An arginine reaches out from a β-strand of the target, a HicA family toxin of a type II toxin-antitoxin system, offering a partner both a positive charge and a long flank to lie against. Nearby strands carry aromatic, aliphatic and acidic side chains, and a helix borders the site. The binder is a nanobody.

Target sequence: MSRKLPRITGKDLVKALQRADFRIVRIKGSHYHLYHDEKEVLVTIPVHSGKILAPKTLKCILKAAGISLDELDNLL

Starting nanobody: EVQLVESGGGLVQPGGSLTLSCAASGFTVSSFVMAWYRQAPGKKRELVAGIFPDGGTAYMDSVKGRFTISRDNAKNSVYLQMNSLRAEDTAVYYCAAHDQRGGGTAYWGQGTLVTVSS

Structure prediction before any mutation:
């Protein structure tokens, strides 16, 4: 299987989730809070300039967002 | 066991005010993102307002300036002050708690009906 977690920044993930109809509801410091109206889920993404998300952090956000790795690939 | 119990709904005239209350048990309200949602007849449920663990708030555009979310940690409760009510605000209002750990579990109350009518 070629299903690996991509090496992406928090900013990349925010853009990907926005393409999946998440919208930003709050930004506090480095934390972007996104909400999906249909899924009724709220996720928080750390955004630090140029910094790649830790794999554990990316996994947790994707699980909370209900986004599979295949879906993420299509949104990047 | 996590429980959320809403109260304070009722019938109010346009331009009027109501305060909704949400009493929480089984968790500390300051540890979760607490939110109010509403579902009008024939519509999807929508986020109205949220209050974050750090005390910050977020509101949907249609309620900004009219609604205020607040939290009382001593009473483990969350409130929604609704002013300048309009017919469009008629809905069942739900209190929700978003656990930001792990899988992002959300907990829901049973809802309280708000009717804005002459």
């Amino acid at each position: 299987m070629s299903r690996k977690l991509p090496r992406i920044t928090g900013k990349d993930l925010v853009k990907a989730l926005q393409r999946a109809d998440f919208r930003i509801v709050r930004i506090k410091g480095s934390h972007y809070h996104l909400y999906h109206d249909e899924k009724e889920v709220l996720v928080t993404i750390p955004v630090h300039s140029g910094k790649i998300l830790a794999p554990k952090t990316l996994k947790c956000i994707l699980k909370a967002a209900g986004i599979s790795l295949d879906e993420l690939d299509n949104l990047l | 066991e996590v429980q959320l119990v809403e109260s304070g709904g009722g019938l109010v005239q346009p331009g009027g005010s109501l305060t909704l209350s949400c009493a929480a048990s089984g968790f500390t309200v300051s540890s979760f993102v607490m939110a109010w949602y509403r579902q009008a007849p024939g519509k999807k449920r929508e986020l109205v307002a949220g209050i974050f663990p750090d005390g910050g708030t977020a509101y949907m555009d249609s309620v900004k300036g009219r609604f205020t979310i607040s939290r009382d940690n001593a009473k483990n409760s969350v409130y929604l002050q609704m002013n300048s009510l309009r017919a469009e605000d008629t809905a069942v209002y739900y209190c929700a708690a978003h656990d930001q750990r792990g899988g992002g579990t959300a907990y829901w109350g049973q809802g309280t009906l708000v009717t804005v009518s002459s």

All structures and binding outcomes here come from computation, not from experiment. Numbering is sequential along each chain and follows no antibody scheme.

At the start, the binder's CDR2 meets that arginine, Arg26, with a salt bridge from Asp54 and the ring of Phe52. In CDR1, Val33 rests on target Leu42. In the framework, Tyr37 and Leu47 lie against target Tyr35, Lys44 pairs with target Glu38, and Arg45 and Trp108 meet target Glu40.

## Candidate 1

Here glutamine in place of Asp54, with isoleucine in place of both Gly102 and Gly103, sharply lowers predicted binding. Glutamine lacks the charge that pairs with target Arg26, and the isoleucines add bulk where CDR3 at most grazes the target helix. No reliable pose emerges, so either explanation is conjecture. The starting design remains the current lead.

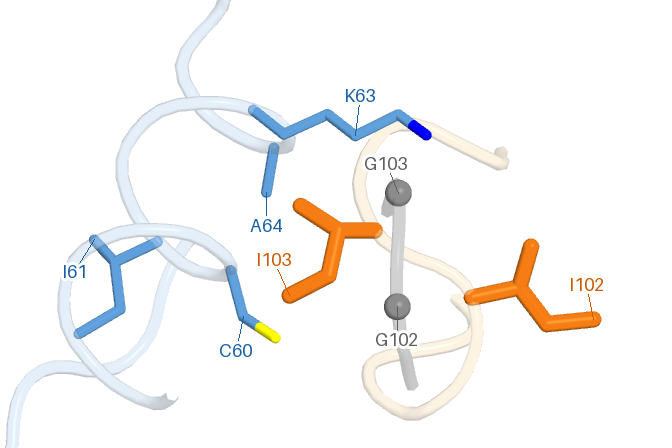
Isoleucine in place of Gly102 and Gly103, with old residues in gray, new side chains in orange, and target Cys60, Ile61, Lys63 and Ala64 in blue. Throughout, dashed lines are the polar contacts of just the one model drawn; the text counts only contacts that most of the models share.

## Candidate 2

With threonine in place of Val33 and valine in place of Ala58, predicted binding goes up greatly. Thr33 keeps the contact with target Leu42, while Val58 settles against target Val25 and Arg26, which alanine hardly reaches. Binder Tyr37 and Gln100 also gain packing on target Glu40 and Thr44, respectively. Better filling at position 58 is a plausible cause, though the substitutions are not separated. Both pass into the new lead.

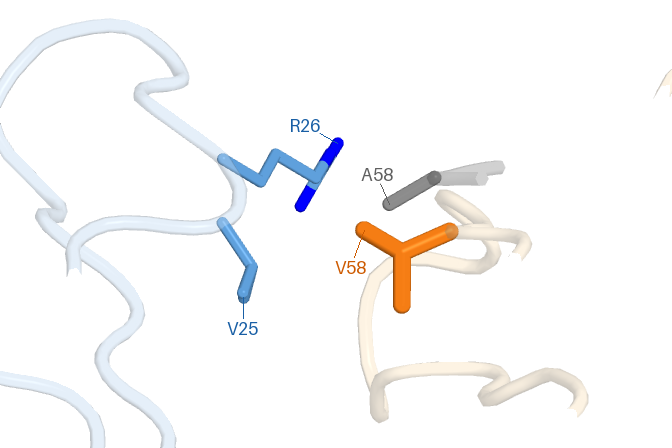
Valine in place of Ala58, beside target Val25 and Arg26.

## Candidate 3

With histidine in place of Phe52, lysine in place of Asp54 and proline in place of Val58, modelled affinity is far below that of the current lead. All three original residues contact target Arg26. The variant cannot be placed with confidence, but a lysine facing that arginine would probably exchange attraction for repulsion.

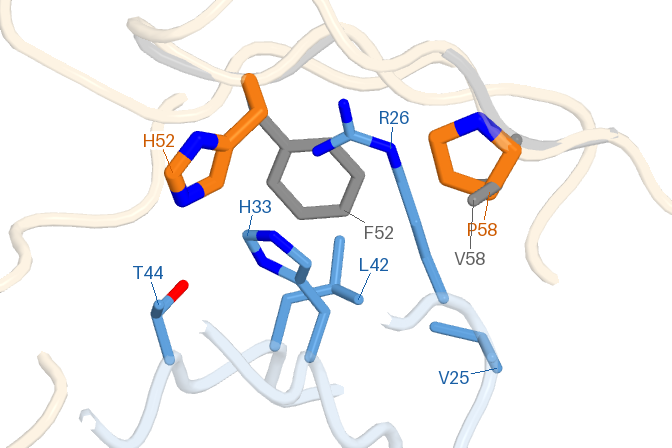
Histidine in place of Phe52 and proline in place of Val58, laid onto the earlier pose near target Val25, Arg26 and His33.

## Candidate 4

The variant with alanine in place of Val58, threonine in place of Gln100 and valine in place of Ala106 looks, in the model, like a worse binder than the current lead. Gln100 hydrogen-bonds to the backbone of target Thr44 and reaches target Ala64, whereas the shorter threonine only brushes target Leu42. Ala58 gives up its close packing, and Val106 merely skims target Glu40. Lost reach at positions 58 and 100 may explain the decline.

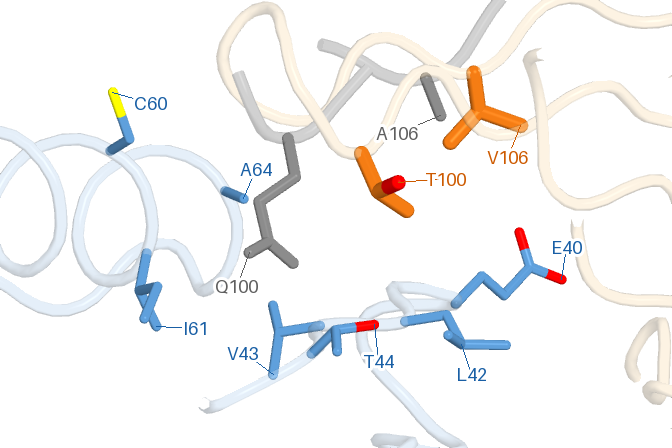
Threonine in place of Gln100 and valine in place of Ala106, near target Glu40, Leu42, Thr44 and Ala64.

## Candidate 5

At a glance, alanine in place of Val58 with leucine in place of Gln100 seems to hurt predicted binding badly. Ala58 holds on to target Val25 but lets go of target Arg26. Leucine has no amide to bond with the target's Thr44 backbone and makes only glancing contacts, suggesting that hydrophobic bulk is a poor stand-in for glutamine.

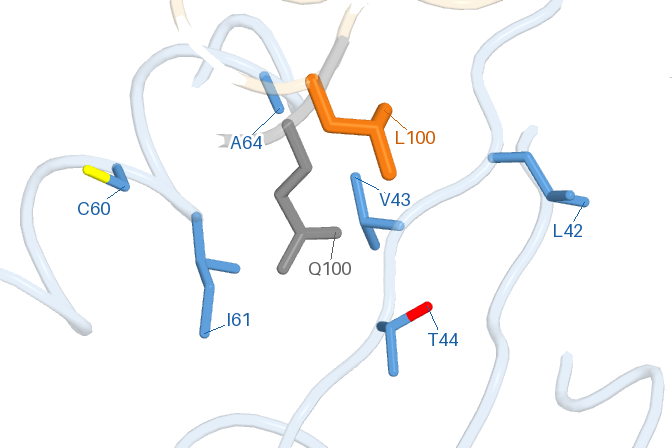
Leucine in place of Gln100, near target Leu42, Thr44, Cys60 and Ala64.

## Candidate 6

Here tryptophan in place of His98 and tyrosine in place of Gly103 lower computed binding steeply. Histidine covers target Val41 and Leu42, while the larger tryptophan keeps only the valine. Tyr103 finds little to touch, and binder Trp108 leaves target Glu40. The added rings may displace the loop without filling anything.

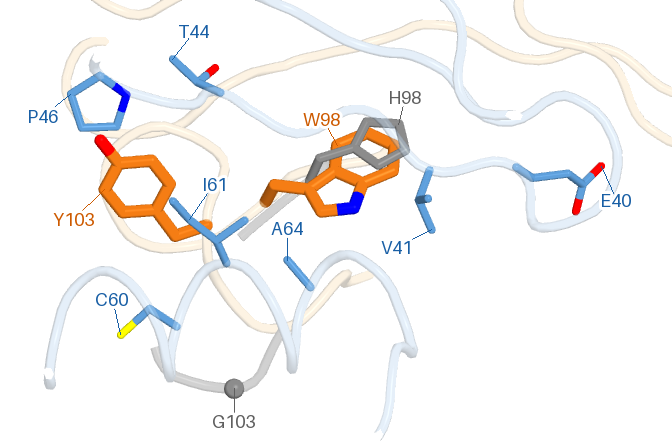
Tryptophan in place of His98 and tyrosine in place of Gly103, near target Glu40, Val41 and Ala64.

## Candidate 7

With glutamate in place of Phe52 and glutamine in place of Asp54, predicted binding goes far down. The pair removes both the ring that lies on target Arg26 and His33 and the original salt bridge. A negative charge at position 52 apparently does not compensate, although there is no dependable pose to inspect.

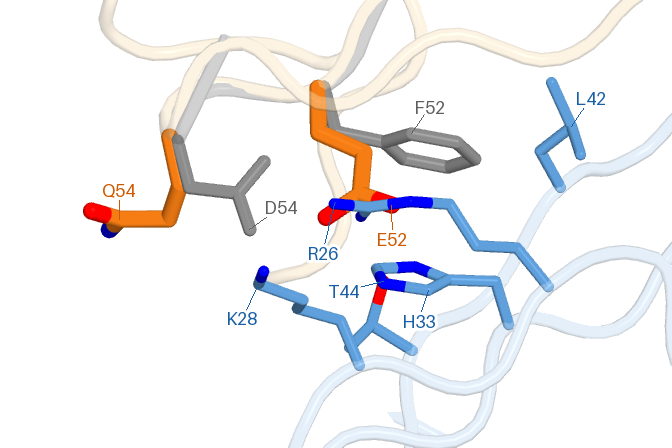
Glutamate in place of Phe52 and glutamine in place of Asp54, laid onto the earlier pose near target Arg26, Lys28 and His33.

## Candidate 8

Given asparagine in place of Thr57 and tyrosine in place of Gln100, expected affinity is much lower than the current lead's. Asn57 loses a faint contact with target Arg26. Tyr100 only grazes target Thr44, without the backbone hydrogen bond, and binder His98 comes away from target Val41. The rigid ring probably fits poorly where a slender side chain had room.

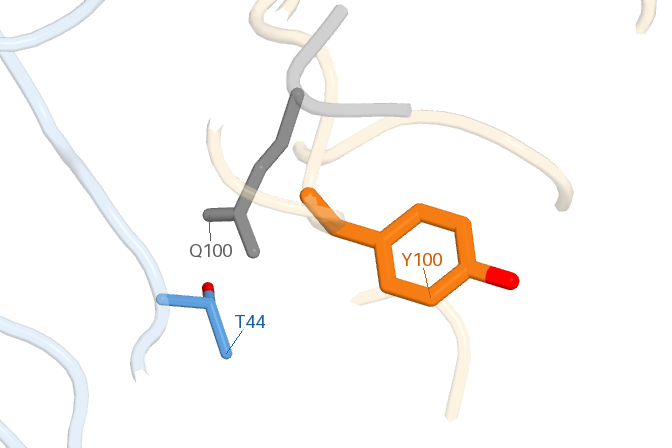
Tyrosine in place of Gln100 beside target Thr44, with the old binder laid onto the new pose.

## Candidate 9

The variant with isoleucine in place of Pro53 and serine in place of Arg101 looks like a better binder than the current lead, by prediction. Position 53 has no lasting target contact before or after, and position 101 just brushes target Cys60 in both. The contacts do not explain the gain. Both substitutions are carried forward.

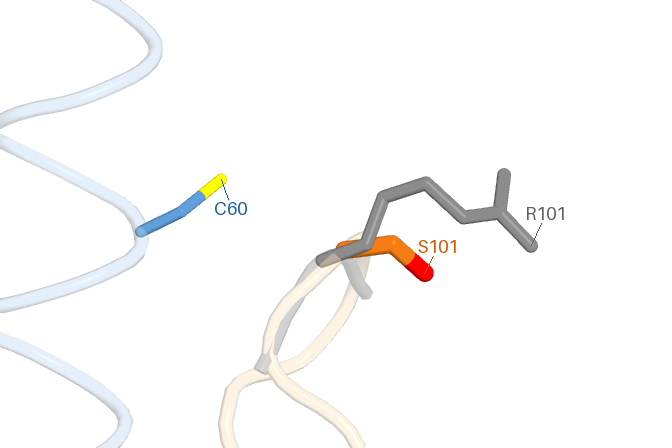
Serine in place of Arg101, beside target Cys60.

## Candidate 10

In brief, methionine in place of both His98 and Gly104 seems to hurt modelled binding severely. The histidine's packing on target Val41 and Leu42 loosens to light touches, and Met104 loses glycine's slight contact with the target helix. Binder Tyr37 gains a hydrogen bond to the target's Glu40 backbone, evidently too little to offset the changes.

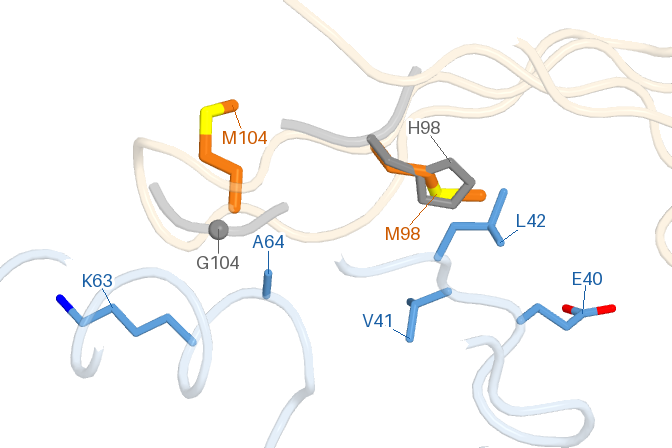
Methionine in place of His98 and Gly104, near target Val41, Leu42, Lys63 and Ala64.

## Candidate 11

Here glutamine in place of Gly56 and tryptophan in place of Thr57 greatly lower predicted binding. Both new residues hydrogen-bond to target Arg26, Trp57 through its backbone, and Gln56 also lies against target Lys28. The arginine, however, loses binder Phe52 and its salt bridge to Asp54. The new contacts appear to replace a more valuable arrangement.

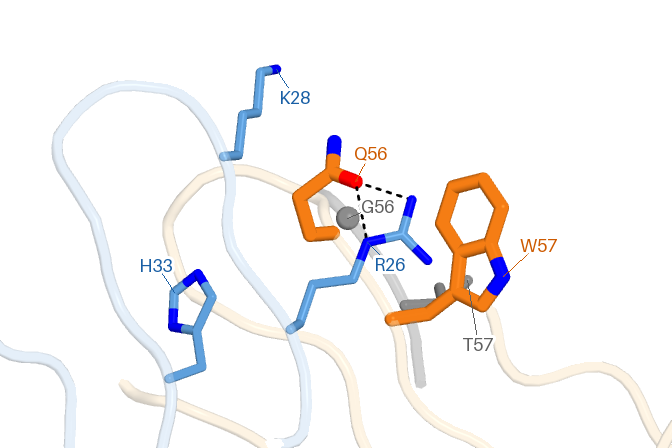
Glutamine in place of Gly56 and tryptophan in place of Thr57, near target Arg26, Lys28 and His33.

## Candidate 12

With leucine in place of Gln100, arginine in place of Ser101 and valine in place of Ala106, computed binding goes down sharply. In the current lead, Gln100 nestles among target Val43, Thr44, Ile61 and Ala64, linking strand and helix. Leucine rests only on target Leu42 and forfeits the backbone hydrogen bond, a likely part of the cost. Arg101 and Val106 offer almost no contact, and binder Val58 slips off target Val25.

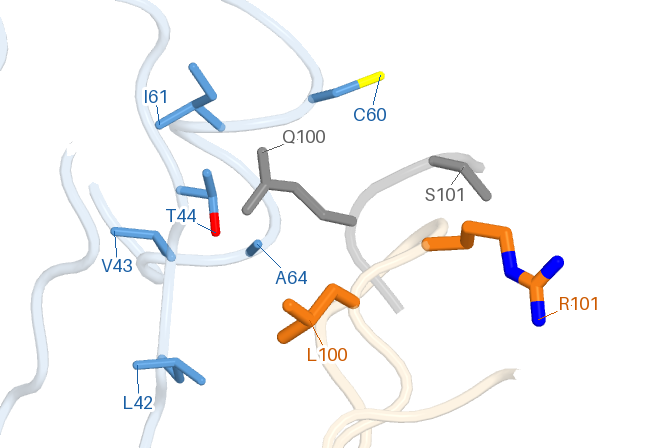
Leucine in place of Gln100 and arginine in place of Ser101, near target Leu42, Thr44, Cys60 and Ile61.

## Candidate 13

For isoleucine in place of Val58 and tyrosine in place of Gln100, predicted affinity is far lower than for the current lead. Ile58 lies against both Val25 and Arg26 of the target. Tyr100 keeps target Thr44 but loses the hydrogen bond and the helix contacts, and binder His98 again leaves target Val41. Tyrosine is therefore the likelier cause.

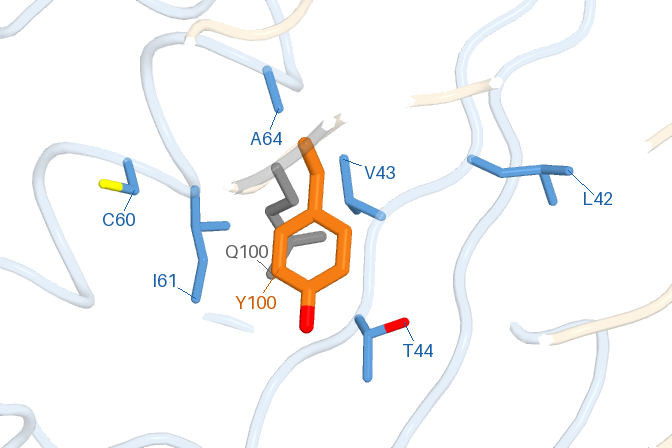
Tyrosine in place of Gln100, near target Val43, Thr44, Ile61 and Ala64.

## Candidate 14

The variant with leucine in place of Phe32, arginine in place of Ile53 and threonine in place of Ala106 looks like a better binder than the current lead in the model. Positions 32 and 53 stay clear of the target, and Thr106 lightly meets target Glu40 and Val41. Elsewhere, binder Tyr37 gains a hydrogen bond to the target's Glu40 backbone, and the backbone of binder Leu47 gains one to target Tyr35. The benefit may thus be indirect, through a better-seated framework. All three substitutions join the lead.

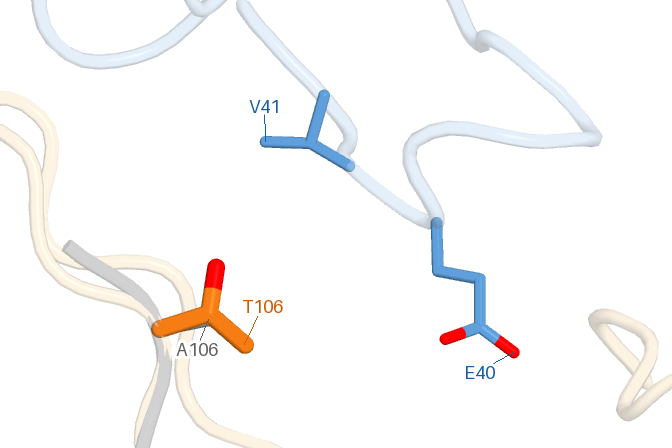
Threonine in place of Ala106, beside target Glu40 and Val41.

## Candidate 15

On a quick reading, proline in place of Gly56 with asparagine in place of Gly103 seems to hurt predicted binding. Asn103, like glycine, only skims target Lys63. Pro56 presses on target Arg26 and Lys28, and binder Asp54 and Thr57 form hydrogen bonds to target His31 and Arg26, respectively. As in candidate 11, the arginine loses the binder's Phe52 ring and Asp54 salt bridge, which probably outweighs these gains.

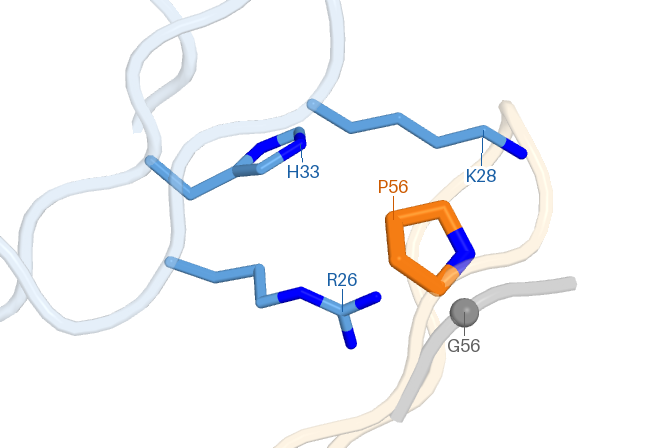
Proline in place of Gly56, near target Arg26, Lys28 and His33.

## Candidate 16

Here asparagine in place of Gln100 and serine in place of Gly104 lower expected binding by a wide margin. One methylene shorter, the amide bonds to the target backbone at Leu42 instead of Thr44 and no longer reaches target Val43 or Ile61. Ser104 bonds to the target's Ala64 backbone, but binder Tyr37 and Arg45 lose contacts with target Glu40. Where the amide lands seems to matter as much as its chemistry.

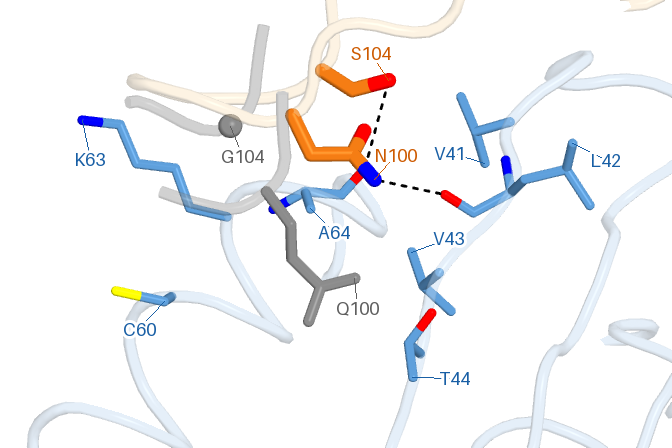
Asparagine in place of Gln100 and serine in place of Gly104, near target Leu42, Thr44 and Ala64.

## Candidate 17

With glutamate in place of Gly102 and leucine in place of Gly104, modelled binding drops steeply. Neither side chain gains a hold on the target helix. Binder Gln100 leaves target Ile61, and the framework hydrogen bonds gained in candidate 14 disappear. The glycines may permit a loop shape that larger residues disturb.

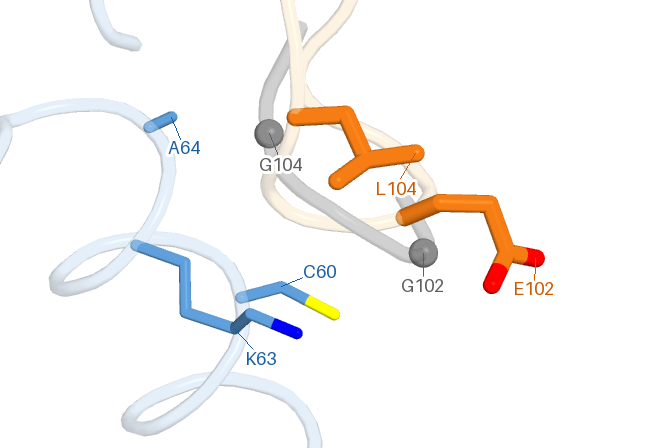
Glutamate in place of Gly102 and leucine in place of Gly104, near target Cys60, Lys63 and Ala64.

## Candidate 18

With arginine in place of Asp54 and glutamine in place of Thr106, computed affinity is much lower than that of the current lead. Arg54 lies against target His31 and Gln106 against target Val41, but the salt bridge to target Arg26 is gone, and binder Leu47 and Gln100 also lose contacts. Reversing the charge beside the arginine is a likely contributor.

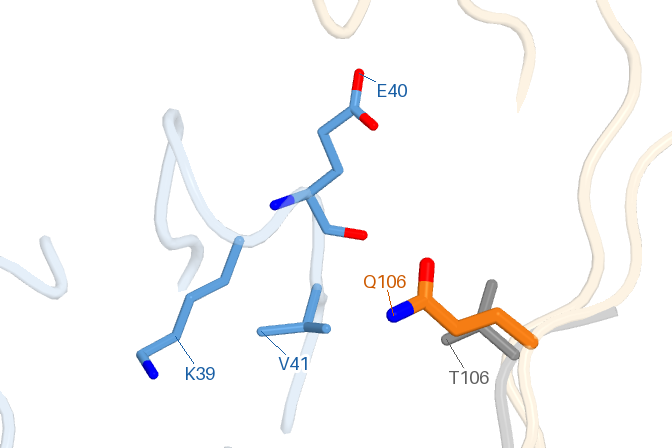
Glutamine in place of Thr106, near target Lys39, Glu40 and Val41.

## Candidate 19

The variant with leucine in place of His98 and asparagine in place of Gly104 looks, by prediction, like a far worse binder than the current lead. Leu98 retains target Leu42 but yields target Val41 to Asn104, which also bonds to the target's Ala64 backbone. Binder Tyr37 switches its hydrogen bond from target Glu40 to Tyr35, while binder Arg45 and Leu47 lose contacts. The rearranged loop appears to unseat the framework.

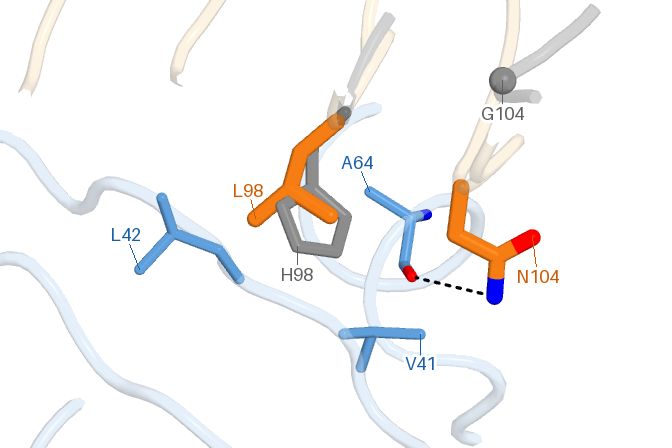
Leucine in place of His98 and asparagine in place of Gly104 near target Val41, Leu42 and Ala64, with the old binder laid onto the new pose.

## What the target favors

Candidate 14 is the best design overall, with a confidently modelled interface and far better predicted binding than the start. It differs from the start in carrying Leu32, Thr33, Arg53, Val58, Ser101 and Thr106.

Final sequence: EVQLVESGGGLVQPGGSLTLSCAASGFTVSSLTMAWYRQAPGKKRELVAGIFRDGGTVYMDSVKGRFTISRDNAKNSVYLQMNSLRAEDTAVYYCAAHDQSGGGTTYWGQGTLVTVSS

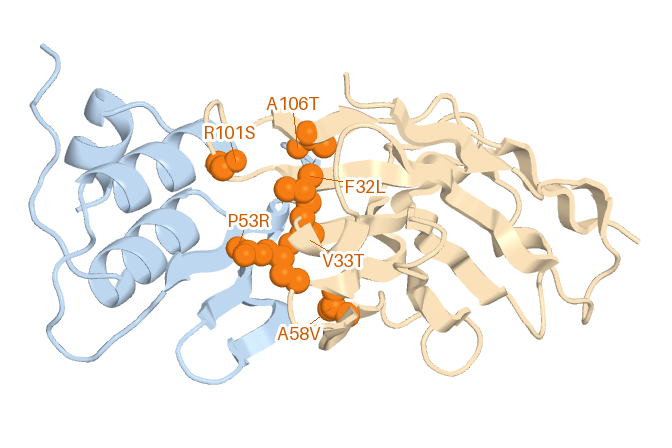
The final complex, with the target in pale blue, the binder in pale orange and side chains that differ from the start as orange spheres.

Every candidate combines substitutions, so preferences at single positions are inferences. In CDR2, the predictions favor an aromatic ring at 52 and an acid at 54 to hold target Arg26, a glycine at 56 that leaves this arrangement undisturbed, and a compact hydrophobic side chain at 58 against target Val25. In CDR3, they favor histidine at 98 across target Val41 and Leu42, and glutamine at 100, long enough to bond to the target's Thr44 backbone while touching the helix. The framework, unchanged throughout, supplies positive charges for target Glu38 and Glu40 and aromatic and aliphatic surface for target Tyr35.

The predictions argue against removing the negative charge at 54, altering the length or polarity of Gln100, and adding side chains to the binder's glycines at 102 to 104. On this target, a new contact is unlikely to help if it displaces those already holding the arginine or the framework.